# Substitutions in a nanobody designed against 3-hydroxyanthranilate 3,4-dioxygenase 2

The target was 3-hydroxyanthranilate 3,4-dioxygenase 2 from Aspergillus clavatus.

Target sequence: MNPMPLSPLFFATWLAENEDQLRPPVNNYCLYQGNDFILMAVGGPNERNDYHVNETEVCLQPSWCSREANEQEWFYQVKGDMLLRVVENNAFRDIPIKEGEMFLLPGNTPHNPVRFKDTIGLVMERQRPAGSRDRLRWYCTKGDHASPTIIREEVFHCSDLGTQLKPIIEQWQQDEDGRRCAECSCIADPK

Starting nanobody, numbered sequentially: QVQLVESGGGLVQAGGSLRLSCAASGFTLDNKIMNWFRRAPGKEREFVAAISPSGISTFYTDSVQGRFTISRDHAKNTVSLQMNSLRPEDTAVYYCAAGLSFFDEENAYWGQGTRVTVSA

Computed backbone of the complex, before any changes:
Amino acid sequence: MNPMPLSPLFFATWLAENEDQLRPPVNNYCLYQGNDFILMAVGGPNERNDYHVNETEVCLQPSWCSREANEQEWFYQVKGDMLLRVVENNAFRDIPIKEGEMFLLPGNTPHNPVRFKDTIGLVMERQRPAGSRDRLRWYCTKGDHASPTIIREEVFHCSDLGTQLKPIIEQWQQDEDGRRCAECSCIADPK
Amino acid sequence: QVQLVESGGGLVQAGGSLRLSCAASGFTLDNKIMNWFRRAPGKEREFVAAISPSGISTFYTDSVQGRFTISRDHAKNTVSLQMNSLRPEDTAVYYCAAGLSFFDEENAYWGQGTRVTVSA
Repeated sequence: MNPMPLSPLFFATWLAENEDQLRPPVNNYCLYQGNDFILMAVGGPNERNDYHVNETEVCLQPSWCSREANEQEWFYQVKGDMLLRVVENNAFRDIPIKEGEMFLLPGNTPHNPVRFKDTIGLVMERQRPAGSRDRLRWYCTKGDHASPTIIREEVFHCSDLGTQLKPIIEQWQQDEDGRRCAECSCIADPK
Repeated sequence: QVQLVESGGGLVQAGGSLRLSCAASGFTLDNKIMNWFRRAPGKEREFVAAISPSGISTFYTDSVQGRFTISRDHAKNTVSLQMNSLRPEDTAVYYCAAGLSFFDEENAYWGQGTRVTVSA
């Protein structure tokens, strides 16, 4: 079954009818899934302090590396602002993306998209092949470190996001000793 | 004194099994990604297996998938590699490595290695 042809989507009407799907716990909706990309509508708030790290140049074996991997993400704020926190050139950088603004995040950039209540954004990213690996990474923000200092990094199979991501995040939030920075002994917030 | 020490290597016939262990002293493995690497004679060191800090995710190079099992014991501050159905091509010095970031060999703590020899 394949509905063709497709008509243009009038986003304002779609949003008025579907805005509740952009609130917790779901927060997002896939508007389009192309051959190589996915376009999502995303709401807030999200209360997570992990950085997402997509495929990287570091490879443990050839089948895990993408010679053509494109880890870029495109952001557009339809309503309200967001804060995109990144680690770039071994330093924390905050990138405010205001209502009406768009931003293309370069590949291989750890990022934490901070979203606020009653905000609406669009995100476009590459649809990754089965077998791809993603990482969640937590940094120490309480110690006075010269550079971003990793507390913990978890890795998971992208095909298992729905079953693996939640337990990983819950374990981080519940395990106080696991949130301890090895360099300064400060304990990171759970979220 | 910070140290990783591998043990459990030895000589074994093809089809046999060995269990390698890696114990840390002077630091905790709790938040570390633990890895096993191996270096066969005349070859570069290669990845064998990894286990996440939570223990939820494990990873294996293709040639050992289904035969090797990595596990960790937070209470004993150790990581283990159960090696079953060993083949002559598994002959190598096996190294334990502990790091905070996945795939970051340069910033990892490394052990001295334990030798595994698999006879035909």

All structures and binding changes described here were predicted by computation, and none was measured.

## Round 1: L100W

The starting nanobody served as the first template. L100W enlarged a CDR3 leucine that only grazed target I150, I151 and E153. Predicted binding was reduced. The variant could not be placed reliably on the target, so contacts offered no explanation, although the indole may have been too bulky.

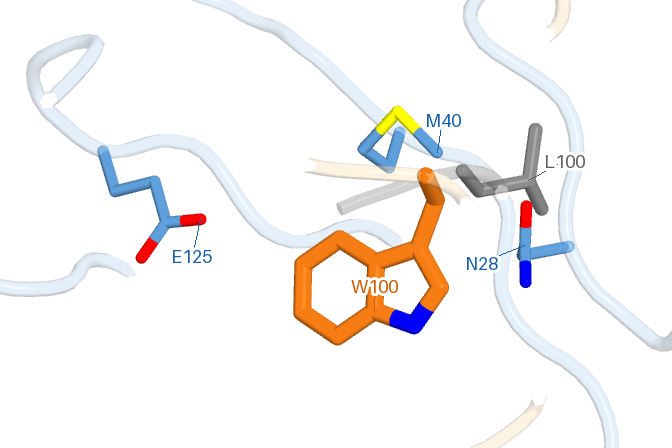
L100W near target N28, M40 and E125 (blue), with the template overlaid on the variant's pose, the old side chain in gray and the new one in orange. Here and below, any dashes link polar atoms that lie close in one sampled model; the description keeps to bonds found in a majority of the models.

## Round 2: S101W

S101W replaced a CDR3 serine that hydrogen-bonded to target R137 and E153. The substitution reduced predicted binding and left the binding mode uncertain. A small hydroxyl can bridge charged side chains in a way that tryptophan probably could not.

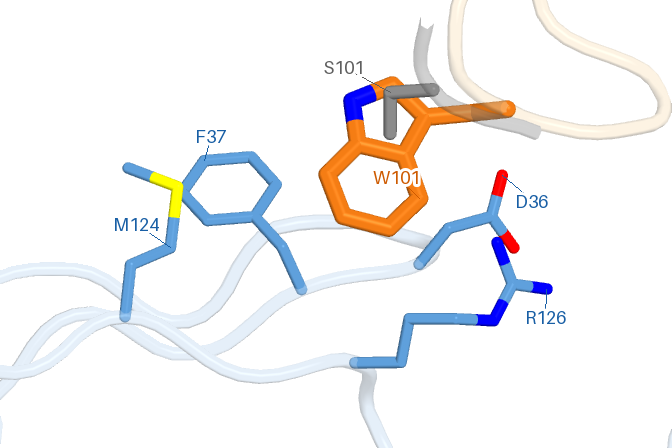
S101W, with the template overlaid on the variant's pose, near target D36, F37, M124 and R126.

## Round 3: S57L

In CDR2, S57L exchanged a serine that formed a hydrogen bond with the backbone of target V155. Predicted binding was reduced, and no dependable complex emerged. The leucine side chain cannot hydrogen-bond, which may have left a polar group on the target strand without a partner.

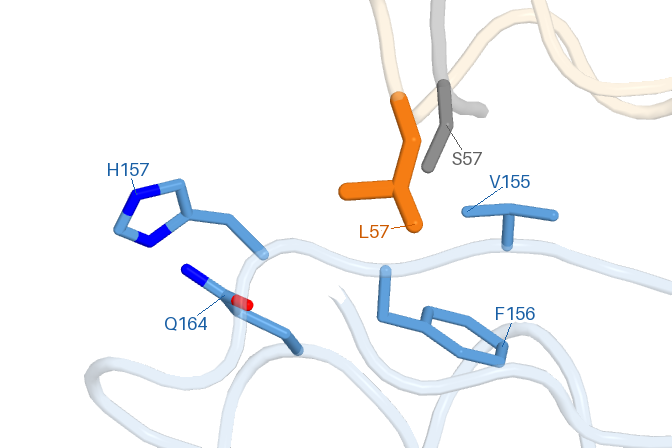
S57L beside target V155, F156, H157 and Q164.

## Round 4: I56A

I56A shortened a CDR2 side chain that rested against P167 and I168 in a target helix. The result was reduced predicted binding, with no well-defined orientation for the nanobody. Alanine was probably too short to cover this hydrophobic patch.

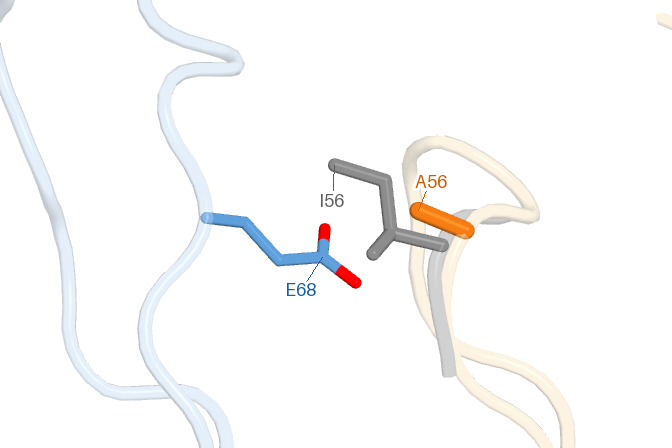
I56A near target E68, with the template overlaid on the variant's pose.

## Round 5: D30S/I33V

D30S/I33V changed two CDR1 residues: D30 had no persistent target contact, whereas I33 lay against target E153. Predicted binding improved, and the variant became the template.

S30 lightly touched target D177 and G178, and V33 only brushed target E153. Binder N31 gained packing against target R152 and a hydrogen bond to the R180 backbone, while the framework lost contacts with target W64 and Q61. Removing a negative charge near target D177 may have helped, but neither substitution was tested alone.

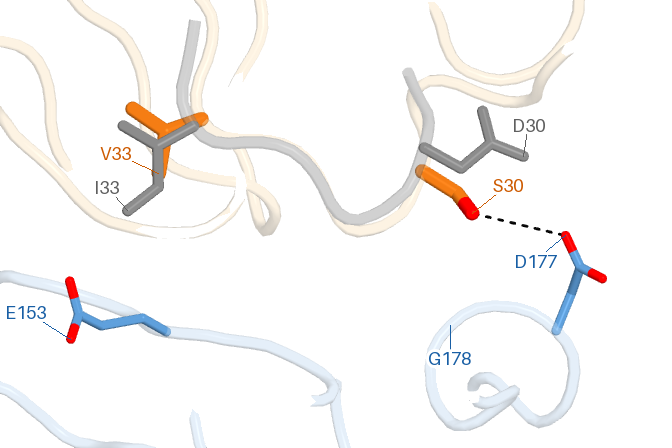
D30S/I33V with target E153, D177 and G178.

## Round 6: S57Y

S57Y put an aromatic ring in place of the serine bonded to the target V155 backbone. Predicted binding was greatly reduced, and the complex could not be modelled with confidence. Together with S57L, this suggested that bulky, largely nonpolar side chains suited the position poorly, even with a hydroxyl at the tip.

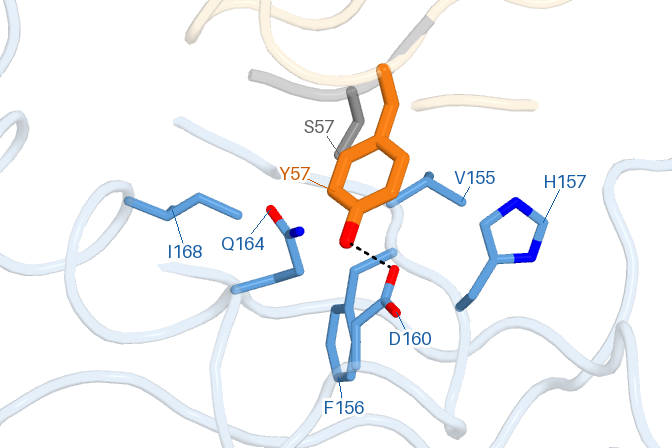
S57Y among target V155, F156, H157, D160, Q164 and I168.

## Round 7: I56W

I56W enlarged the isoleucine that, in this template, contacted target Q164, P167 and I168. Predicted binding was essentially unchanged, so the template was kept. W56 lay against target Q164 and I168 but no longer P167. CDR1 gained contacts while binder P53 and F59 lost some, and these changes may have cancelled out.

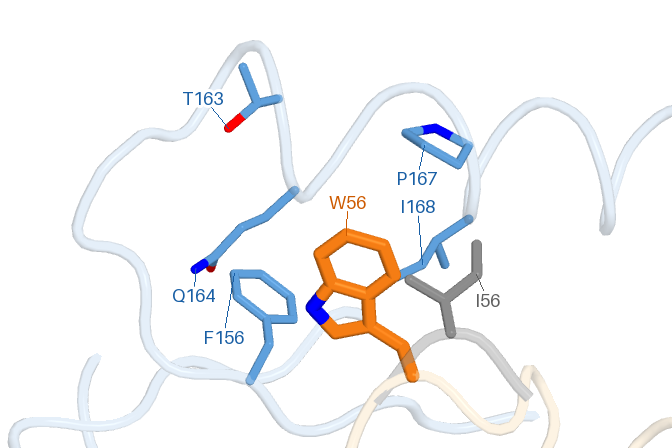
I56W with target F156, T163, Q164, P167 and I168.

## Round 8: S57E

S57E introduced a negative charge at the serine that bonded to the backbone of target V155. This improved predicted binding and was carried forward.

E57 formed a salt bridge with target R133, packed along V155 and F156, and hydrogen-bonded to the H157 backbone. Glutamate's reach and polar tip apparently outweighed the nearby like charge of target D160 and the loss of some other CDR2 contacts, including the bond from binder S52 to target E154. Binder T28, S30 and N31 also gained contacts with target D177, D175 and G178, respectively, but these had appeared with I56W without a net benefit.

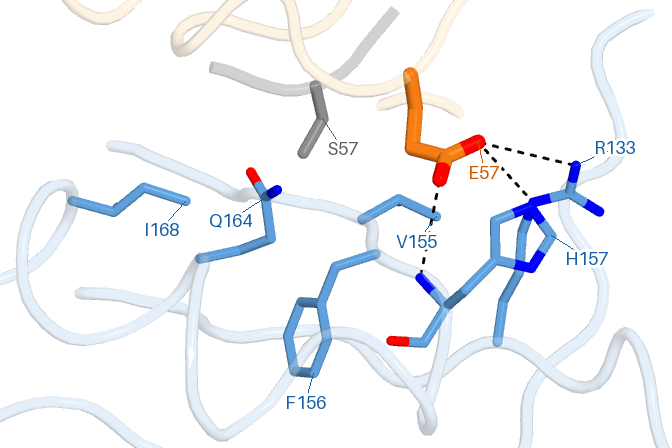
S57E with target R133, V155, F156, H157, Q164 and I168.

## Round 9: F102Y

F102Y added a hydroxyl to a CDR3 residue that packed against target L60 and V155 and bonded through its backbone to E153. Predicted binding remained about the same, and the substitution was not retained. Y102 contacted target V58, E153 and V155 without that backbone bond. New packing elsewhere may have offset this loss and that of binder E57's contacts with target V155 and the H157 backbone.

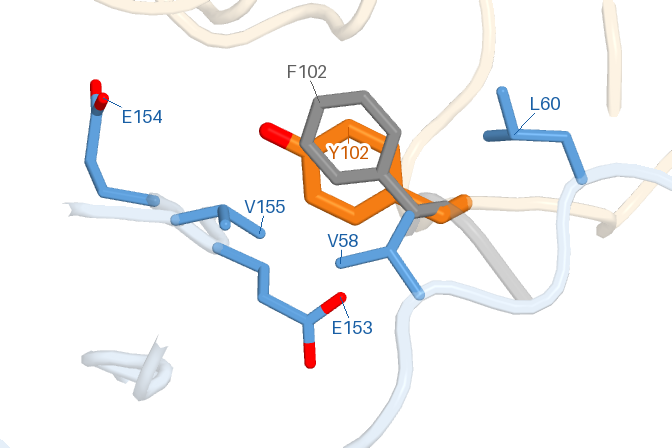
F102Y with target V58, L60, E153, E154 and V155.

## Round 10: P53R

P53R replaced a CDR2 proline lying along target strand residues R152, E153 and E154. A large reduction in predicted binding followed, with no reliable placement of the nanobody. Arginine may have been too long for this close approach or been repelled by target R152, and the loop may also have depended on proline's rigidity.

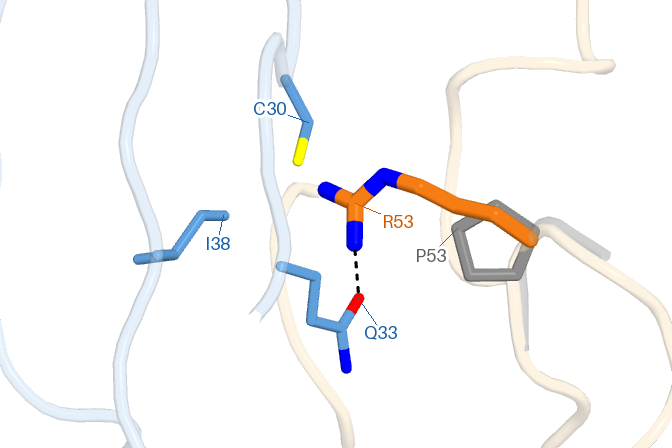
P53R near target C30, Q33 and I38, with the template overlaid on the variant's pose.

## Round 11: I56F

I56F substituted a phenyl ring for the isoleucine side chain then touching target Q164 and I168. Predicted binding improved slightly, making this the new template.

F56 packed against target P167 and I168, although binder E57 and F102 each gave up some contact. Given the results with alanine and tryptophan, the helical patch seemed to need a substantial hydrophobic group, with phenylalanine fitting a little better than isoleucine or a larger ring.

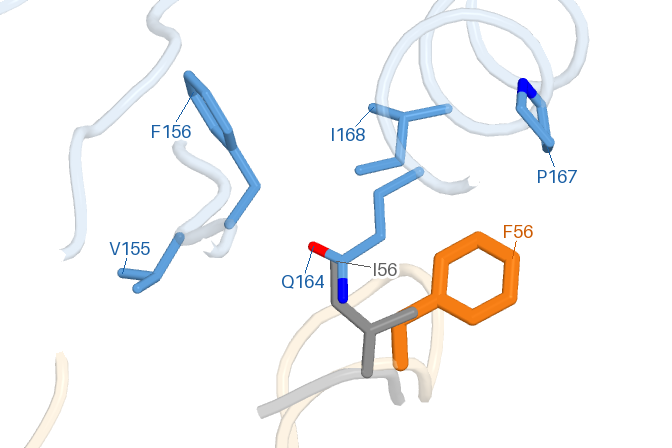
I56F with target V155, F156, Q164, P167 and I168.

## Round 12: K32L

K32L removed the charge from a CDR1 residue in marginal contact with target A182. Predicted binding was sharply reduced.

L32 made no lasting target contact. Binder T28, S30 and N31 lost interactions with target D177, D175 and G178, and N31 bonded instead to the target backbone at I151 and R180. The lysine's own contacts did not explain so large an effect; it may have supported the loop's shape or complemented the acidic surface nearby.

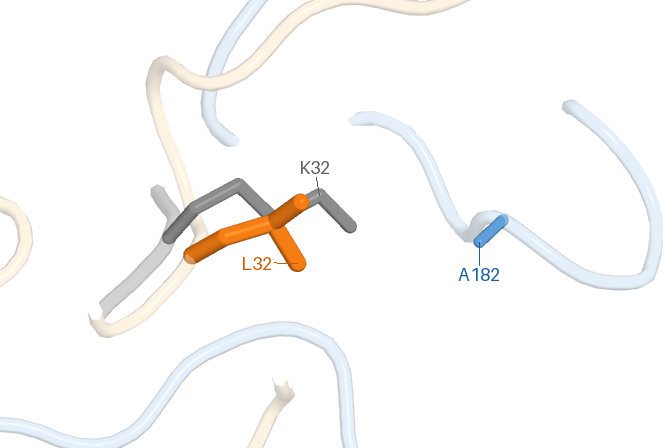
K32L beside target A182.

## Round 13: E57D

E57D shortened the glutamate that formed a salt bridge with target R133 and hydrogen bonds with H157 and Q164. Predicted binding was reduced. D57 touched target V155 but made none of those polar interactions, while sitting close to the like charge of target D160. Charge alone therefore seemed insufficient without glutamate's extra methylene.

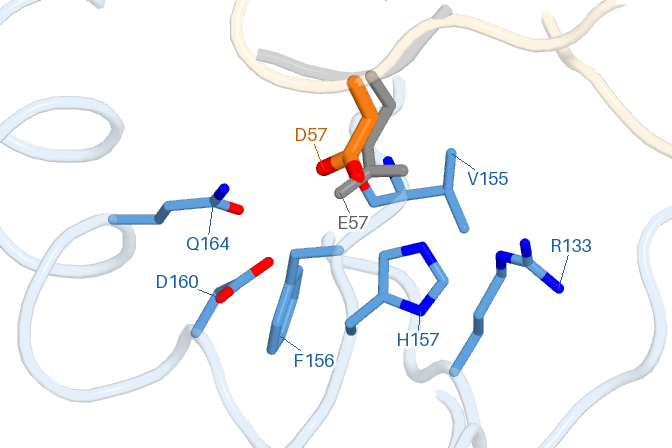
E57D with target R133, V155, F156, H157, D160 and Q164.

## Round 14: S52Y

S52Y enlarged a CDR2 serine that only skimmed target E154 in this template. There was a slight reduction in predicted binding. Y52 packed along target E153, E154 and V155, while binder F102 shifted from target V155 toward C59 and L60. The added contacts brought no benefit, perhaps because the two rings competed for the same surface.

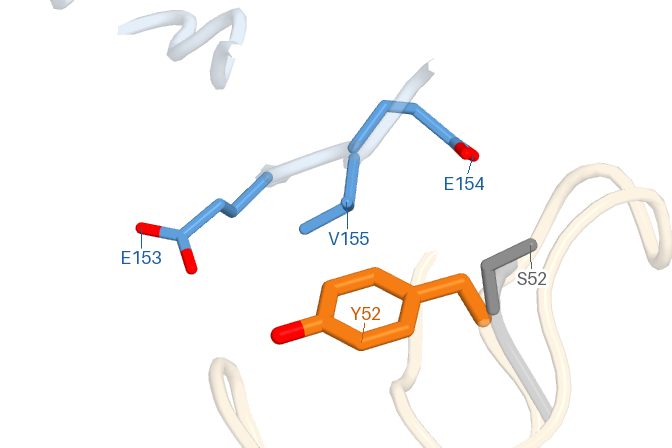
S52Y beside target E153, E154 and V155.

## Round 15: S54V

S54V replaced a CDR2 serine that touched target I168 and hydrogen-bonded to target E154 through both backbone and side chain. The substitution greatly reduced predicted binding, and no trustworthy binding mode was obtained. Valine lacks the hydroxyl, and its branching may also have disturbed the backbone bond to the carboxylate.

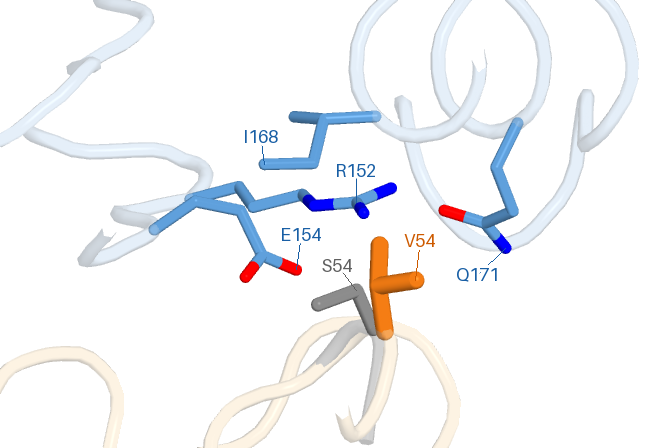
S54V with target R152, E154, I168 and Q171.

## Round 16: F103P

F103P exchanged a CDR3 phenylalanine that lay against target L60 and P62. Predicted binding was improved, and the variant was adopted as the template.

P103 kept only the contact with target L60. Binder E57 regained its packing against target F156 and its bond to the H157 backbone but lost the R133 salt bridge, and binder F59 replaced F102 against target V155. Because proline itself added no contact, the benefit may have come from restraining CDR3 or letting CDR2 settle along the strand.

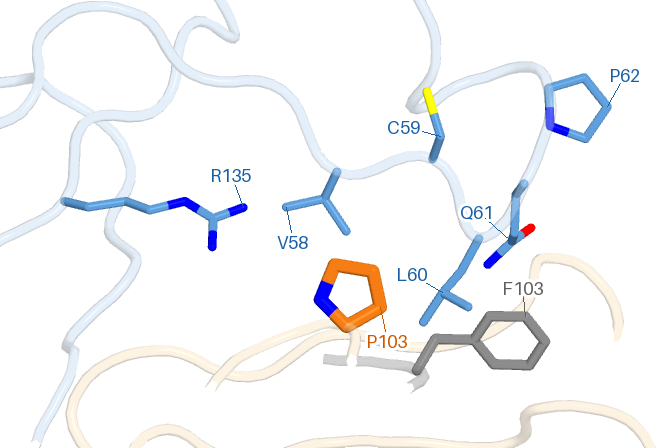
F103P with target V58, C59, L60, Q61, P62 and R135.

## Round 17: N31Y

N31Y replaced a CDR1 asparagine that contacted target R152 and G178 and hydrogen-bonded to the G178 backbone. Predicted binding was strongly reduced.

Y31 retained only the packing against target R152, and binder T28 and S30 lost their contacts with target D177 and D175. The ring probably displaced CDR1, and new hydrogen bonds from binder E57 and D62 did not appear to compensate.

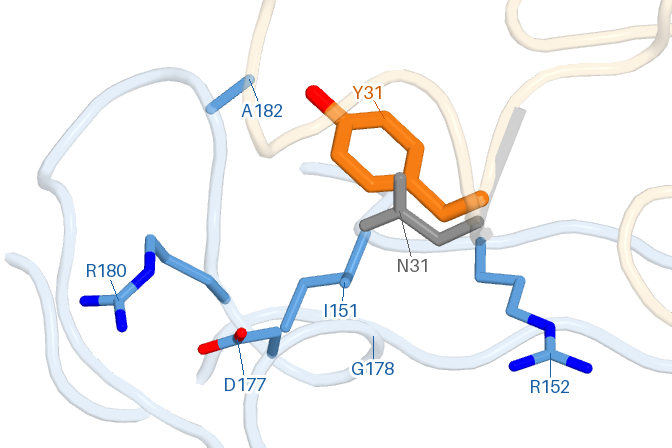
N31Y with target I151, R152, D177, G178, R180 and A182.

## Final design and preferences of the target

The best design was the template from round 16, carrying D30S/I33V/I56F/S57E/F103P. Its predicted binding was greatly improved over the starting nanobody, and its interface was modelled with confidence.

Final sequence: QVQLVESGGGLVQAGGSLRLSCAASGFTLSNKVMNWFRRAPGKEREFVAAISPSGFETFYTDSVQGRFTISRDHAKNTVSLQMNSLRPEDTAVYYCAAGLSFPDEENAYWGQGTRVTVSA

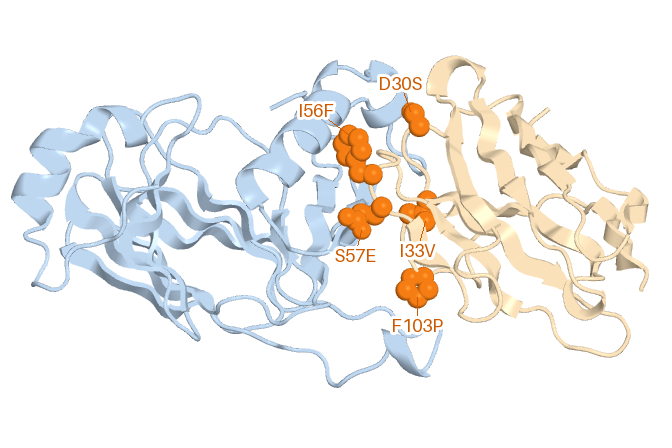
The final complex, with the target in pale blue, the binder in pale orange and side chains that differ from the start as orange spheres.

The predictions favored an interface centered on CDR2, running along the target strand from R152 to H157. Binder P53 supplied compact packing, and S54 held target E154 through its hydroxyl and backbone. Position 56 called for a sizeable hydrophobic group against target P167 and I168, with phenylalanine narrowly preferred. At position 57, glutamate outperformed serine, aspartate, leucine and tyrosine, probably by combining length with hydrogen bonding; its salt bridge was absent from the final model.

On either side, the predictions favored keeping binder N31 and K32 in CDR1, together with the S30/V33 pair, and a small polar S101 facing target E153. Binder F47, F59, F102 and P103 covered the hydrophobic surface around target V58, L60 and W64. Tyrosine was tolerated at position 102 and proline was preferred to phenylalanine at 103, whereas F47 and F59 were never varied.

The predictions disfavored large side chains at binder positions 31, 53, 100 and 101, and mildly at 52. They also argued against nonpolar replacements for K32 or S54, and against short side chains at positions 56 and 57.